The target is a DUF2795 domain-containing protein from Actinomycetaceae.

Target sequence: MREIYEQLAKGLFPIADQVRDDGESGLEELEYLYKYDPAAAISSASDTLINHDVKLPDHLYELFKQVGQPGDYLDEDFADLEEIYLRQ

Starting antibody Fv, numbered sequentially along each chain: VH: QVQLQQSGPRLVRPSQTLSLTCAISGDSVSSSLVIWSWIRQSPSRGLEWLGRTLYYNRWRNEYAVSVKSRITVNPDTSRNQFTLQLNSVTPEDTALYYCARFNLQDDDDDREYWGQGTLVTVSS VL: QSALTQPASVSGSPGQSITISCTGTSSDVGEEYEVTWYQQHPDKAPKVLLYYNSRRASGVSSRFSGSKSGNTASLTISGLQAEDQADYHCSSFLFFGEWVFGGGTKLTVL

The predicted pose of the binder on its target:
Amino acid sequence: MREIYEQLAKGLFPIADQVRDDGESGLEELEYLYKYDPAAAISSASDTLINHDVKLPDHLYELFKQVGQPGDYLDEDFADLEEIYLRQ
Amino acid sequence: QVQLQQSGPRLVRPSQTLSLTCAISGDSVSSSLVIWSWIRQSPSRGLEWLGRTLYYNRWRNEYAVSVKSRITVNPDTSRNQFTLQLNSVTPEDTALYYCARFNLQDDDDDREYWGQGTLVTVSS
Amino acid sequence: QSALTQPASVSGSPGQSITISCTGTSSDVGEEYEVTWYQQHPDKAPKVLLYYNSRRASGVSSRFSGSKSGNTASLTISGLQAEDQADYHCSSFLFFGEWVFGGGTKLTVL
């Protein structure tokens, strides 16, 4: 579980940082939050991608799917990211 | 300076709901990247984290497995406080209850503050 | 559920040094985690003593030092004084944001 979250953060946070607006969290803030609440940090980065309609790279989609199933911490975030991923 | 002031009943009967309040001064409960926690202390279990709320783009709650089915932690932005609600209490919930603030963005000793503590006895 | 392991009690004489251990796993005390130490006098809330494993809080004497090796964090108090008699706790945040504490150590100064 930890290893999948670390791989997600490593791939996802730079993408979120690149596409974000001024009001959205940058790389430093995401890394601070990840230290104490990894699910919240990944959720925040996911919100940025969702807000900008950004499709996950294939490998991040497959990683996120492993931790975004119904009942998981990230299930709602994954549902929104999957909708974008499959649409395009 | 951040201060946390606790209030609530000191005696609760078994099966009732324990409700405690932590009033905040010197900060806002909705401050980004601040963890607002409830912890309790008893002779048999020592310090035991119960749960917390955190605002970061939205409210995010986490609860200890041991109480997850019975606990709610609620922020109240209008009163600048956060509350603990623990349902269906038993004498094993007798403890000294603390609220605490942990600021994720601080890297010095201002990052962590504790309330004064409230001794709650669960007894018939 | 998984508490960090501390000795239940430690004692020493004024002027001596003592060490209190806080032992966990790679999932709570190991390299990726930061241990906080607290001093608690009777009828008082815990007070942060050390954070980030070894950084002293403001106003904390240099007699207090911390270290971490493997899955064990250590608090060392040198030059023991009567006022050091208190309970000492360690804590860490787990991966999913759970906050865990050690069982506490009662320090007696004889």
């Amino acid at each position: 579980m930890r290893e999948i979250y670390e791989q997600l953060a490593k791939g996802l946070f730079p993408i979120a940082d690149q596409v974000r607006d001024d009001g959205e969290s940058g790389l430093e803030e995401l890394e601070y939050l990840y230290k104490y609440d990894p699910a919240a940090a990944i959720s925040s980065a996911s919100d940025t991608l969702i807000n900008h309609d950004v499709k996950l790279p294939d490998h991040l989609y497959e990683l996120f799917k492993q931790v975004g199933q119904p009942g998981d911490y990230l299930d709602e975030d994954f549902a929104d990211l999957e909708e974008i991923y499959l649409r395009q | 300076q951040v201060q946390l002031q606790q209030s609530g009943p000191r005696l609760v009967r078994p099966s009732q709901t324990l409700s405690l309040t932590c009033a905040i001064s010197g900060d806002s409960v909705s401050s980004s990247l601040v963890i607002w926690s409830w912890i309790r202390q008893s002779p048999s279990r020592g310090l035991e984290w119960l749960g917390r709320t955190l605002y970061y783009n939205r409210w995010r709650n986490e609860y200890a497995v041991s109480v997850k089915s019975r606990i709610t932690v609620n922020p109240d932005t209008s009163r600048n406080q956060f509350t603990l609600q623990l349902n269906s209490v038993t004498p094993e919930d007798t403890a000294l209850y603390y609220c605490a603030r942990f600021n994720l963005q601080d890297d010095d000793d201002d990052r962590e503050y504790w309330g004064q503590g409230t001794l709650v006895t669960v007894s018939s | 559920q998984s508490a960090l392991t501390q000795p239940a009690s430690v004692s020493g004489s004024p002027g001596q040094s003592i060490t209190i251990s806080c032992t966990g796993t790679s999932s709570d005390v190991g390299e990726e985690y930061e241990v906080t130490w607290y001093q608690q006098h009777p009828d008082k809330a815990p007070k942060v003593l050390l954070y980030y494993n070894s950084r002293r809080a403001s106003g904390v004497s240099s007699r207090f030092s911390g270290s971490k090796s493997g899955n064990t964090a250590s608090l060392t108090i040198s030059g023991l004084q009567a006022e050091d008699q208190a309970d000492y706790h360690c804590s860490s945040f787990l991966f999913f944001g759970e906050w865990v504490f050690g069982g506490g150590t009662k320090l007696t100064v004889l």

All structures and binding outcomes here were computed rather than measured.

Light Gly97→Asp, in CDR-L3, was a large setback for predicted binding. The glycine had only grazed target Tyr36, and the mutant could not be placed on the target with confidence. With no new contacts to inspect, the cause is uncertain, although a carboxylate so near target Asp37 may have been repelled.

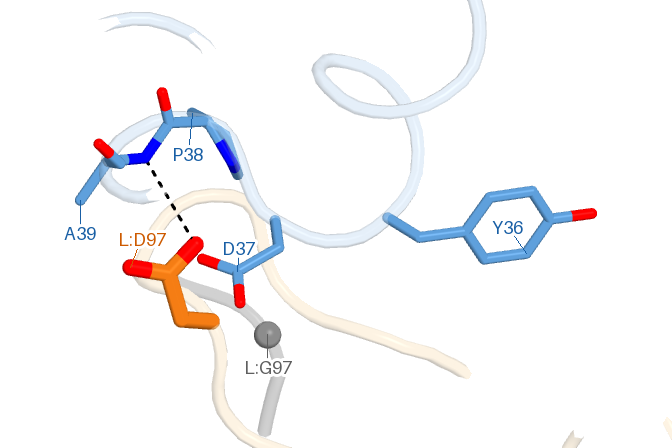
Light Gly97→Asp beside target Tyr36, Asp37 and Pro38, with the old residue in gray, the new one in orange and the target in blue. Here and below, any dashes link polar atoms that lie close in one sampled model; the text counts only contacts that most of the models share.

Heavy Arg52→Asn + light Phe95→Glu, set against the starting design, left the predicted advantage with the start by a wide margin. Heavy Arg52 in CDR-H2 had formed a salt bridge with target Asp37, and light Phe95 in CDR-L3 had lain against target Arg2, Tyr5 and Pro38. No reliable pose emerged, and losing either the charge pair or the aromatic surface could have been responsible.

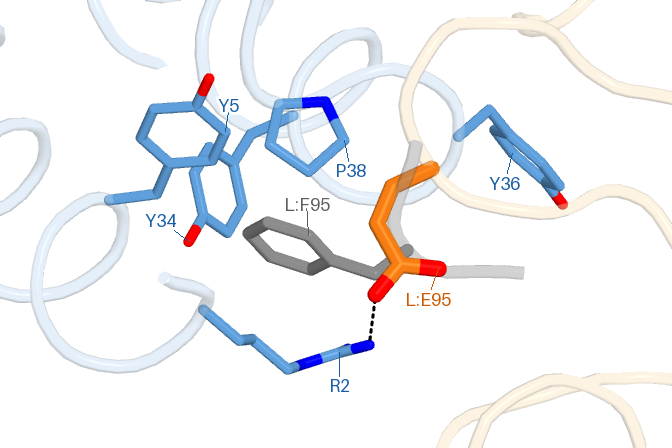
Light Phe95→Glu with target Arg2, Tyr5, Tyr34, Tyr36 and Pro38.

With light Tyr33→Phe, predicted binding held steady. This CDR-L1 tyrosine had both rested on target Arg2 and hydrogen-bonded to it, whereas phenylalanine, lacking the hydroxyl, kept no lasting contact. The backbone of light Asp28 picked up a hydrogen bond to the same arginine, which may have compensated. The mutation was not kept.

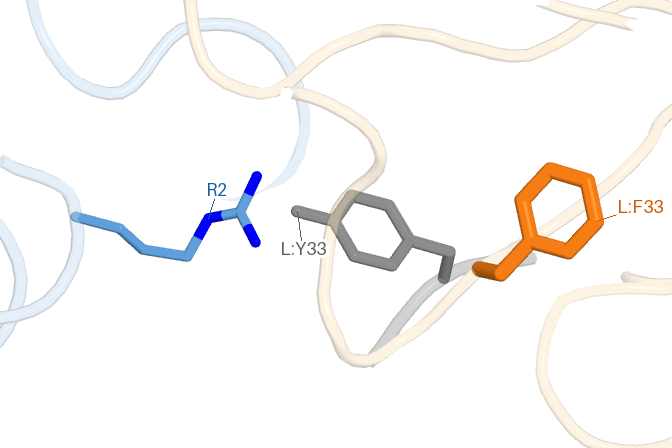
Light Tyr33→Phe next to target Arg2.

Following heavy Arg58→Tyr, in CDR-H2, the antibody was predicted to bind about as strongly as before. The arginine had made a hydrogen bond to target Ser43 and a salt bridge to target Asp77; the tyrosine merely brushed the surface. New contacts nearby, including a hydrogen bond from heavy Asn57 to target Ser25, perhaps offset the loss. The start remained the best design so far.

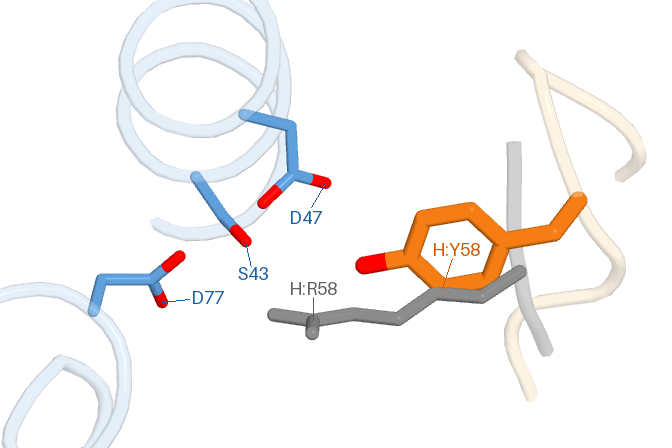
Heavy Arg58→Tyr with target Ser43, Asp47 and Asp77.

Heavy Asn57→Tyr + light Gly97→Tyr amounted to a severe predicted setback. Heavy Asn57 in CDR-H2 had hydrogen-bonded to target Ser44, and light Gly97 had sat at the edge of target Tyr36. Both mutations added a bulky ring, but the complex was too uncertain to show whether either one crowded the interface.

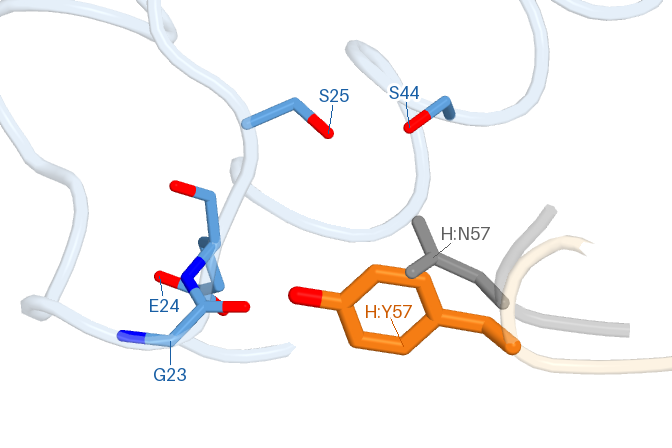
Heavy Asn57→Tyr, laid onto the earlier design's pose, with target Gly23, Glu24, Ser25 and Ser44.

Between heavy Leu54→Val + light Phe96→Asn and the best design so far, predicted binding favored the existing design. Heavy Leu54 in CDR-H2 had made only glancing contact with target Leu33 and Asp37, while light Phe96 in CDR-L3 had nestled against target Tyr5 and Tyr73. The mutant gave no trustworthy pose, so its contacts could not explain the decline.

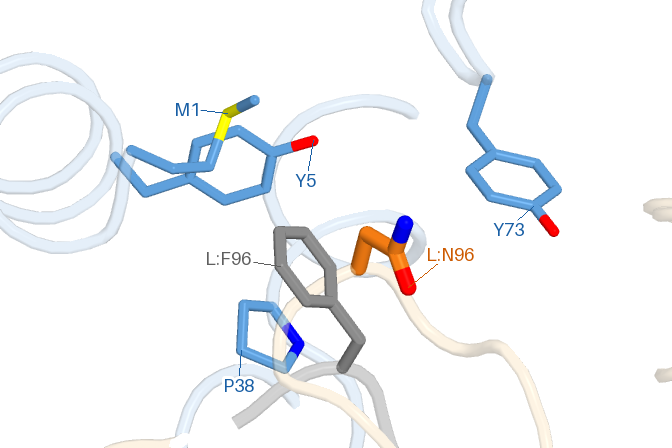
Light Phe96→Asn among target Met1, Tyr5, Pro38 and Tyr73.

With light Phe96→Ser, modelled binding was essentially unchanged. The small serine gave up the packing against target Tyr5 and Tyr73 and scarcely reached target Asp37, while heavy Tyr56 and Asn57 gained hydrogen bonds. The ring therefore looked dispensable, suggesting that the previous mutant had suffered from heavy Val54, from asparagine in particular, or from the combination. Serine was not carried forward.

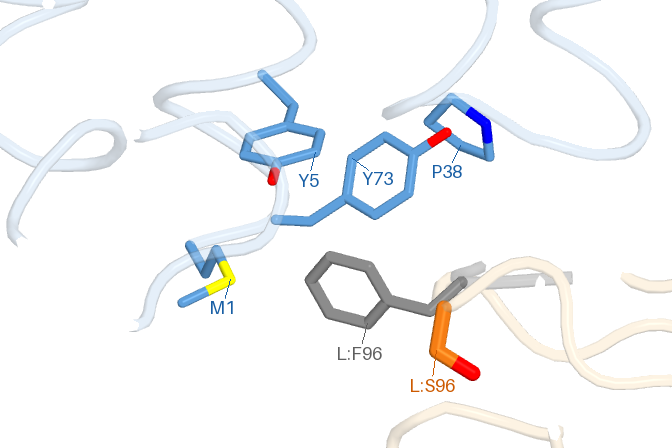
Light Phe96→Ser among target Met1, Tyr5, Pro38 and Tyr73.

After heavy Gln105→Arg + light Phe96→Gly, the antibody was expected to bind much as before. Heavy Gln105 in CDR-H3 had hydrogen-bonded to target Glu29, and arginine, despite its complementary charge, hardly engaged that residue. Glycine again removed the light chain's packing between position 96 and the two target tyrosines. Neither contact seemed essential, and neither mutation was kept.

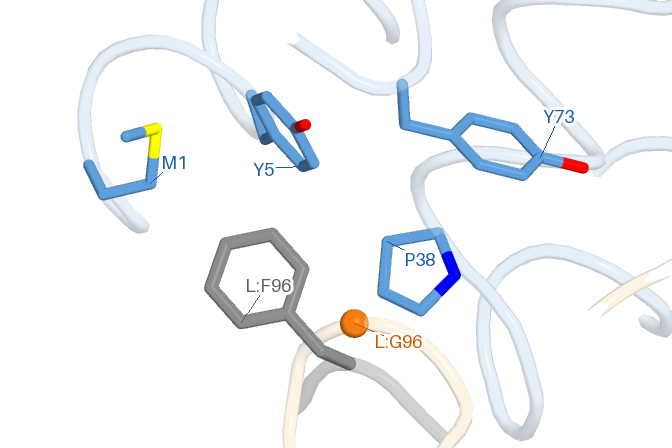
Light Phe96→Gly with target Met1, Tyr5, Pro38 and Tyr73.

Light Glu32→Asp + light Phe93→Trp was a predicted improvement and became the best design so far. The shorter acid in CDR-L1 lost its salt bridge to target Arg2, while tryptophan in CDR-L3 took over the packing against target Tyr36. Light Glu34 lost its hydrogen bond to that tyrosine, and heavy Tyr56 and Asn57 gained contacts with target Glu29 and Ser25, respectively. The broader indole may have covered target Tyr36 better, but neither mutation was tested alone.

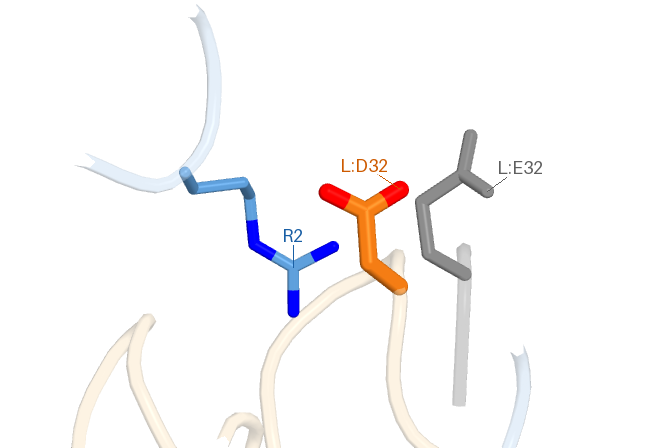
Light Glu32→Asp next to target Arg2.

Light Tyr33→Gln + light Phe95→Gln, compared with this new best, was at a large predicted disadvantage. Both rings had lain against target Arg2, with light Phe95 also covering target Tyr5 and Pro38, and the glutamines only skimmed the target. Since the contacts of light Tyr33 had been lost earlier without harm, position 95 was the likelier cause, though that remains an inference.

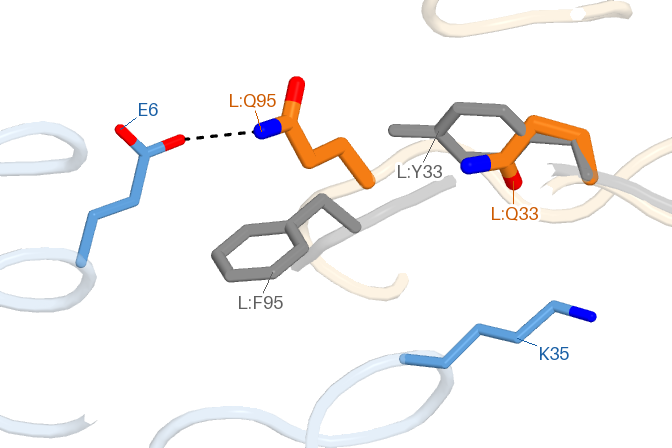
Light Tyr33→Gln + light Phe95→Gln near target Glu6 and Lys35, with the old binder laid onto the new pose.

With heavy Arg60→Gly + light Phe95→Val, predicted binding weakened. Glycine removed a CDR-H2 hydrogen bond to target Ser43, and valine made only marginal contact with target Arg2 and Lys35. The antibody shifted, with heavy Tyr56 leaving target Ser25 for Ala40 and Ser44. A small hydrophobic side chain may be a poor substitute for the ring, although the missing arginine could also have mattered. Both mutations were dropped.

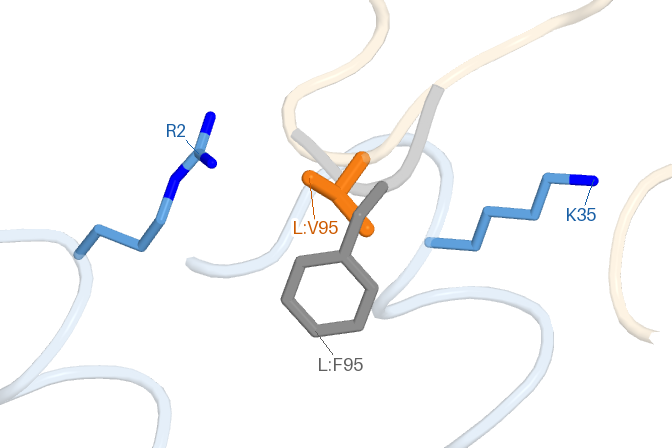
Light Phe95→Val near target Arg2 and Lys35, with the old binder laid onto the new pose.

Following heavy Leu104→Met, in CDR-H3, the antibody was predicted to bind more strongly. Methionine lay against target Leu33 and Tyr36, just as leucine had, so its flexible, unbranched chain plausibly fitted this helical surface better. Elsewhere, heavy Tyr56 gained a hydrogen bond to target Glu29, and light Asp32 formed a salt bridge with target Arg2. The mutation was carried forward.

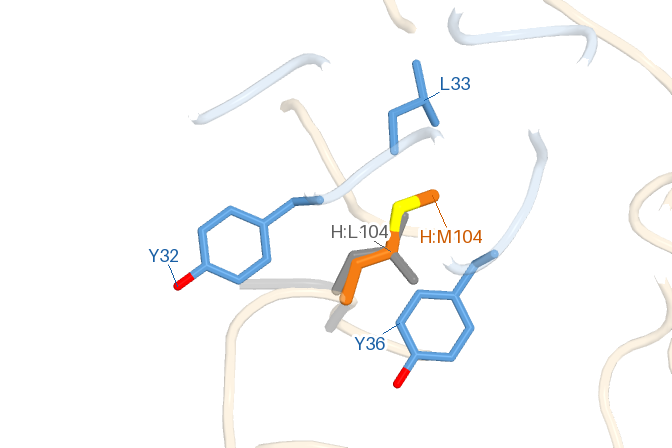
Heavy Leu104→Met with target Tyr32, Leu33 and Tyr36.

Heavy Tyr56→Thr + light Glu34→Asp came out as a further predicted improvement, and both mutations were kept. The CDR-H2 tyrosine had spread over target Ser25, Glu29, Leu33 and Ser44, hydrogen-bonding to the first two. Threonine retained the contact with target Leu33 and hydrogen-bonded to both serines, while heavy Asn57 gained a bond to the backbone of target Ser44. The smaller residue may have let the loop settle closer. In CDR-L1, aspartate preserved the salt bridge to target Lys35.

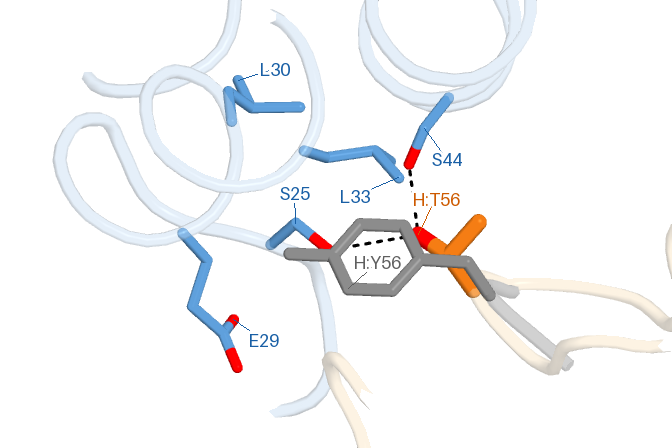
Heavy Tyr56→Thr with target Ser25, Glu29, Leu30, Leu33 and Ser44.

Light Asp34→Glu against the best design so far was a tie in predicted binding, and aspartate stayed. Either acid paired with target Lys35, so side-chain length seemed to matter little. Because this reversal left heavy Thr56 in place, it pointed to the threonine as the main source of the preceding gain.

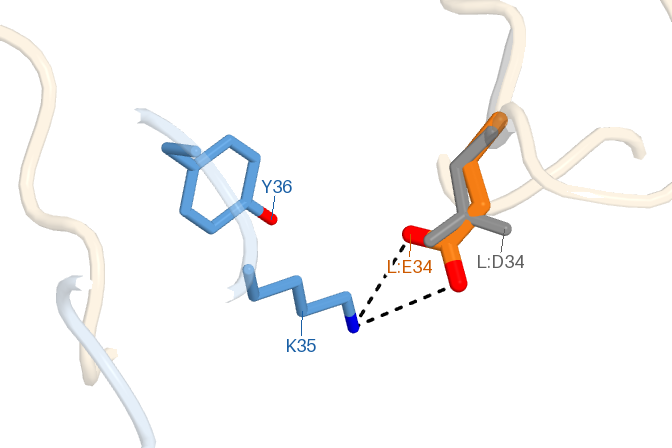
Light Asp34→Glu beside target Lys35 and Tyr36.

With heavy Arg52→Leu + light Phe95→Arg, computed binding fell, and the pair was discarded. Leucine could not maintain the salt bridge to target Asp37, which now lay close to the like-charged heavy Glu62. Light Arg95 still touched target Pro38 but lost the packing with target Tyr5 and brought a positive charge near target Arg2. Repulsion at either site could have contributed.

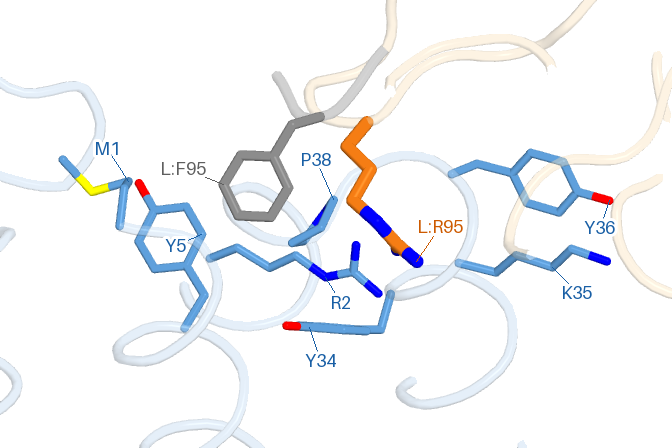
Light Phe95→Arg with target residues including Arg2, Tyr5 and Pro38.

Following light Gly97→His, predicted binding was about as strong as before, and glycine was retained. Where glycine had just grazed target Tyr36 and Asp37, histidine leaned against target Tyr73. There was evidently room for a side chain, at least in this design, so the earlier result with aspartate may have reflected charge more than size.

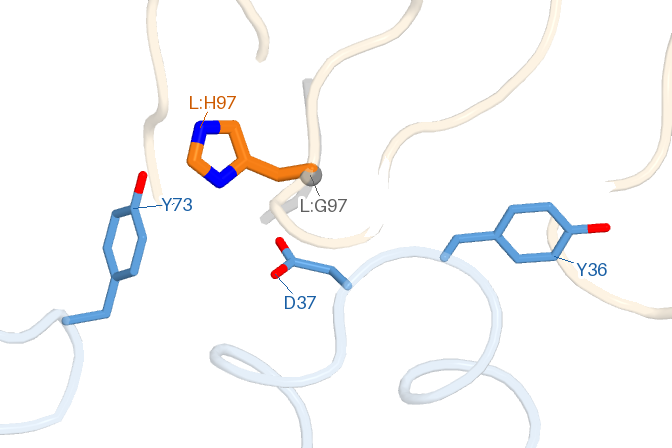
Light Gly97→His with target Tyr36, Asp37 and Tyr73.

The best design overall carried heavy Tyr56→Thr + heavy Leu104→Met + light Glu32→Asp + light Glu34→Asp + light Phe93→Trp. It ranked far above the start in predicted binding, with a confidently modelled interface.

Final sequence: VH: QVQLQQSGPRLVRPSQTLSLTCAISGDSVSSSLVIWSWIRQSPSRGLEWLGRTLYTNRWRNEYAVSVKSRITVNPDTSRNQFTLQLNSVTPEDTALYYCARFNMQDDDDDREYWGQGTLVTVSS VL: QSALTQPASVSGSPGQSITISCTGTSSDVGEDYDVTWYQQHPDKAPKVLLYYNSRRASGVSSRFSGSKSGNTASLTISGLQAEDQADYHCSSWLFFGEWVFGGGTKLTVL

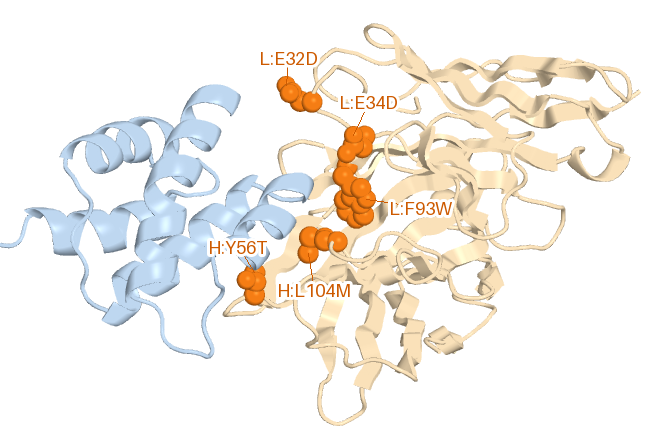
The whole final complex, with the target in pale blue, the antibody in pale orange and the side chains that differ from the start as orange spheres.

For this target, the predictions favored hydrophobic cover over its Leu33 and Tyr36, supplied by heavy Met104, heavy Phe102 and light Trp93, with heavy Arg111 hydrogen-bonding to the tyrosine. Methionine outranked leucine on its own, whereas tryptophan was tested only alongside light Asp32. Light Phe95, against target Arg2, Tyr5 and Pro38, also looked worth preserving: every mutant that replaced it fared worse, although each carried a second mutation.

Around that core, the predictions favored compact hydrogen-bonding residues at heavy 56 and 57, facing target Ser25 and Ser44. The best design also matched charges, with heavy Arg52 opposite target Asp37, heavy Arg58 and Arg60 near target Asp47, and acids at light 32 and 34 opposite target Arg2 and Lys35. Heavy 58 and 105 and light 33, 96 and 97 each tolerated some substitution without a predicted gain. The changes to avoid, on this evidence, were aspartate at light 97, loss of the ring at light 95 and, less certainly, removal of the positive charge at heavy 52.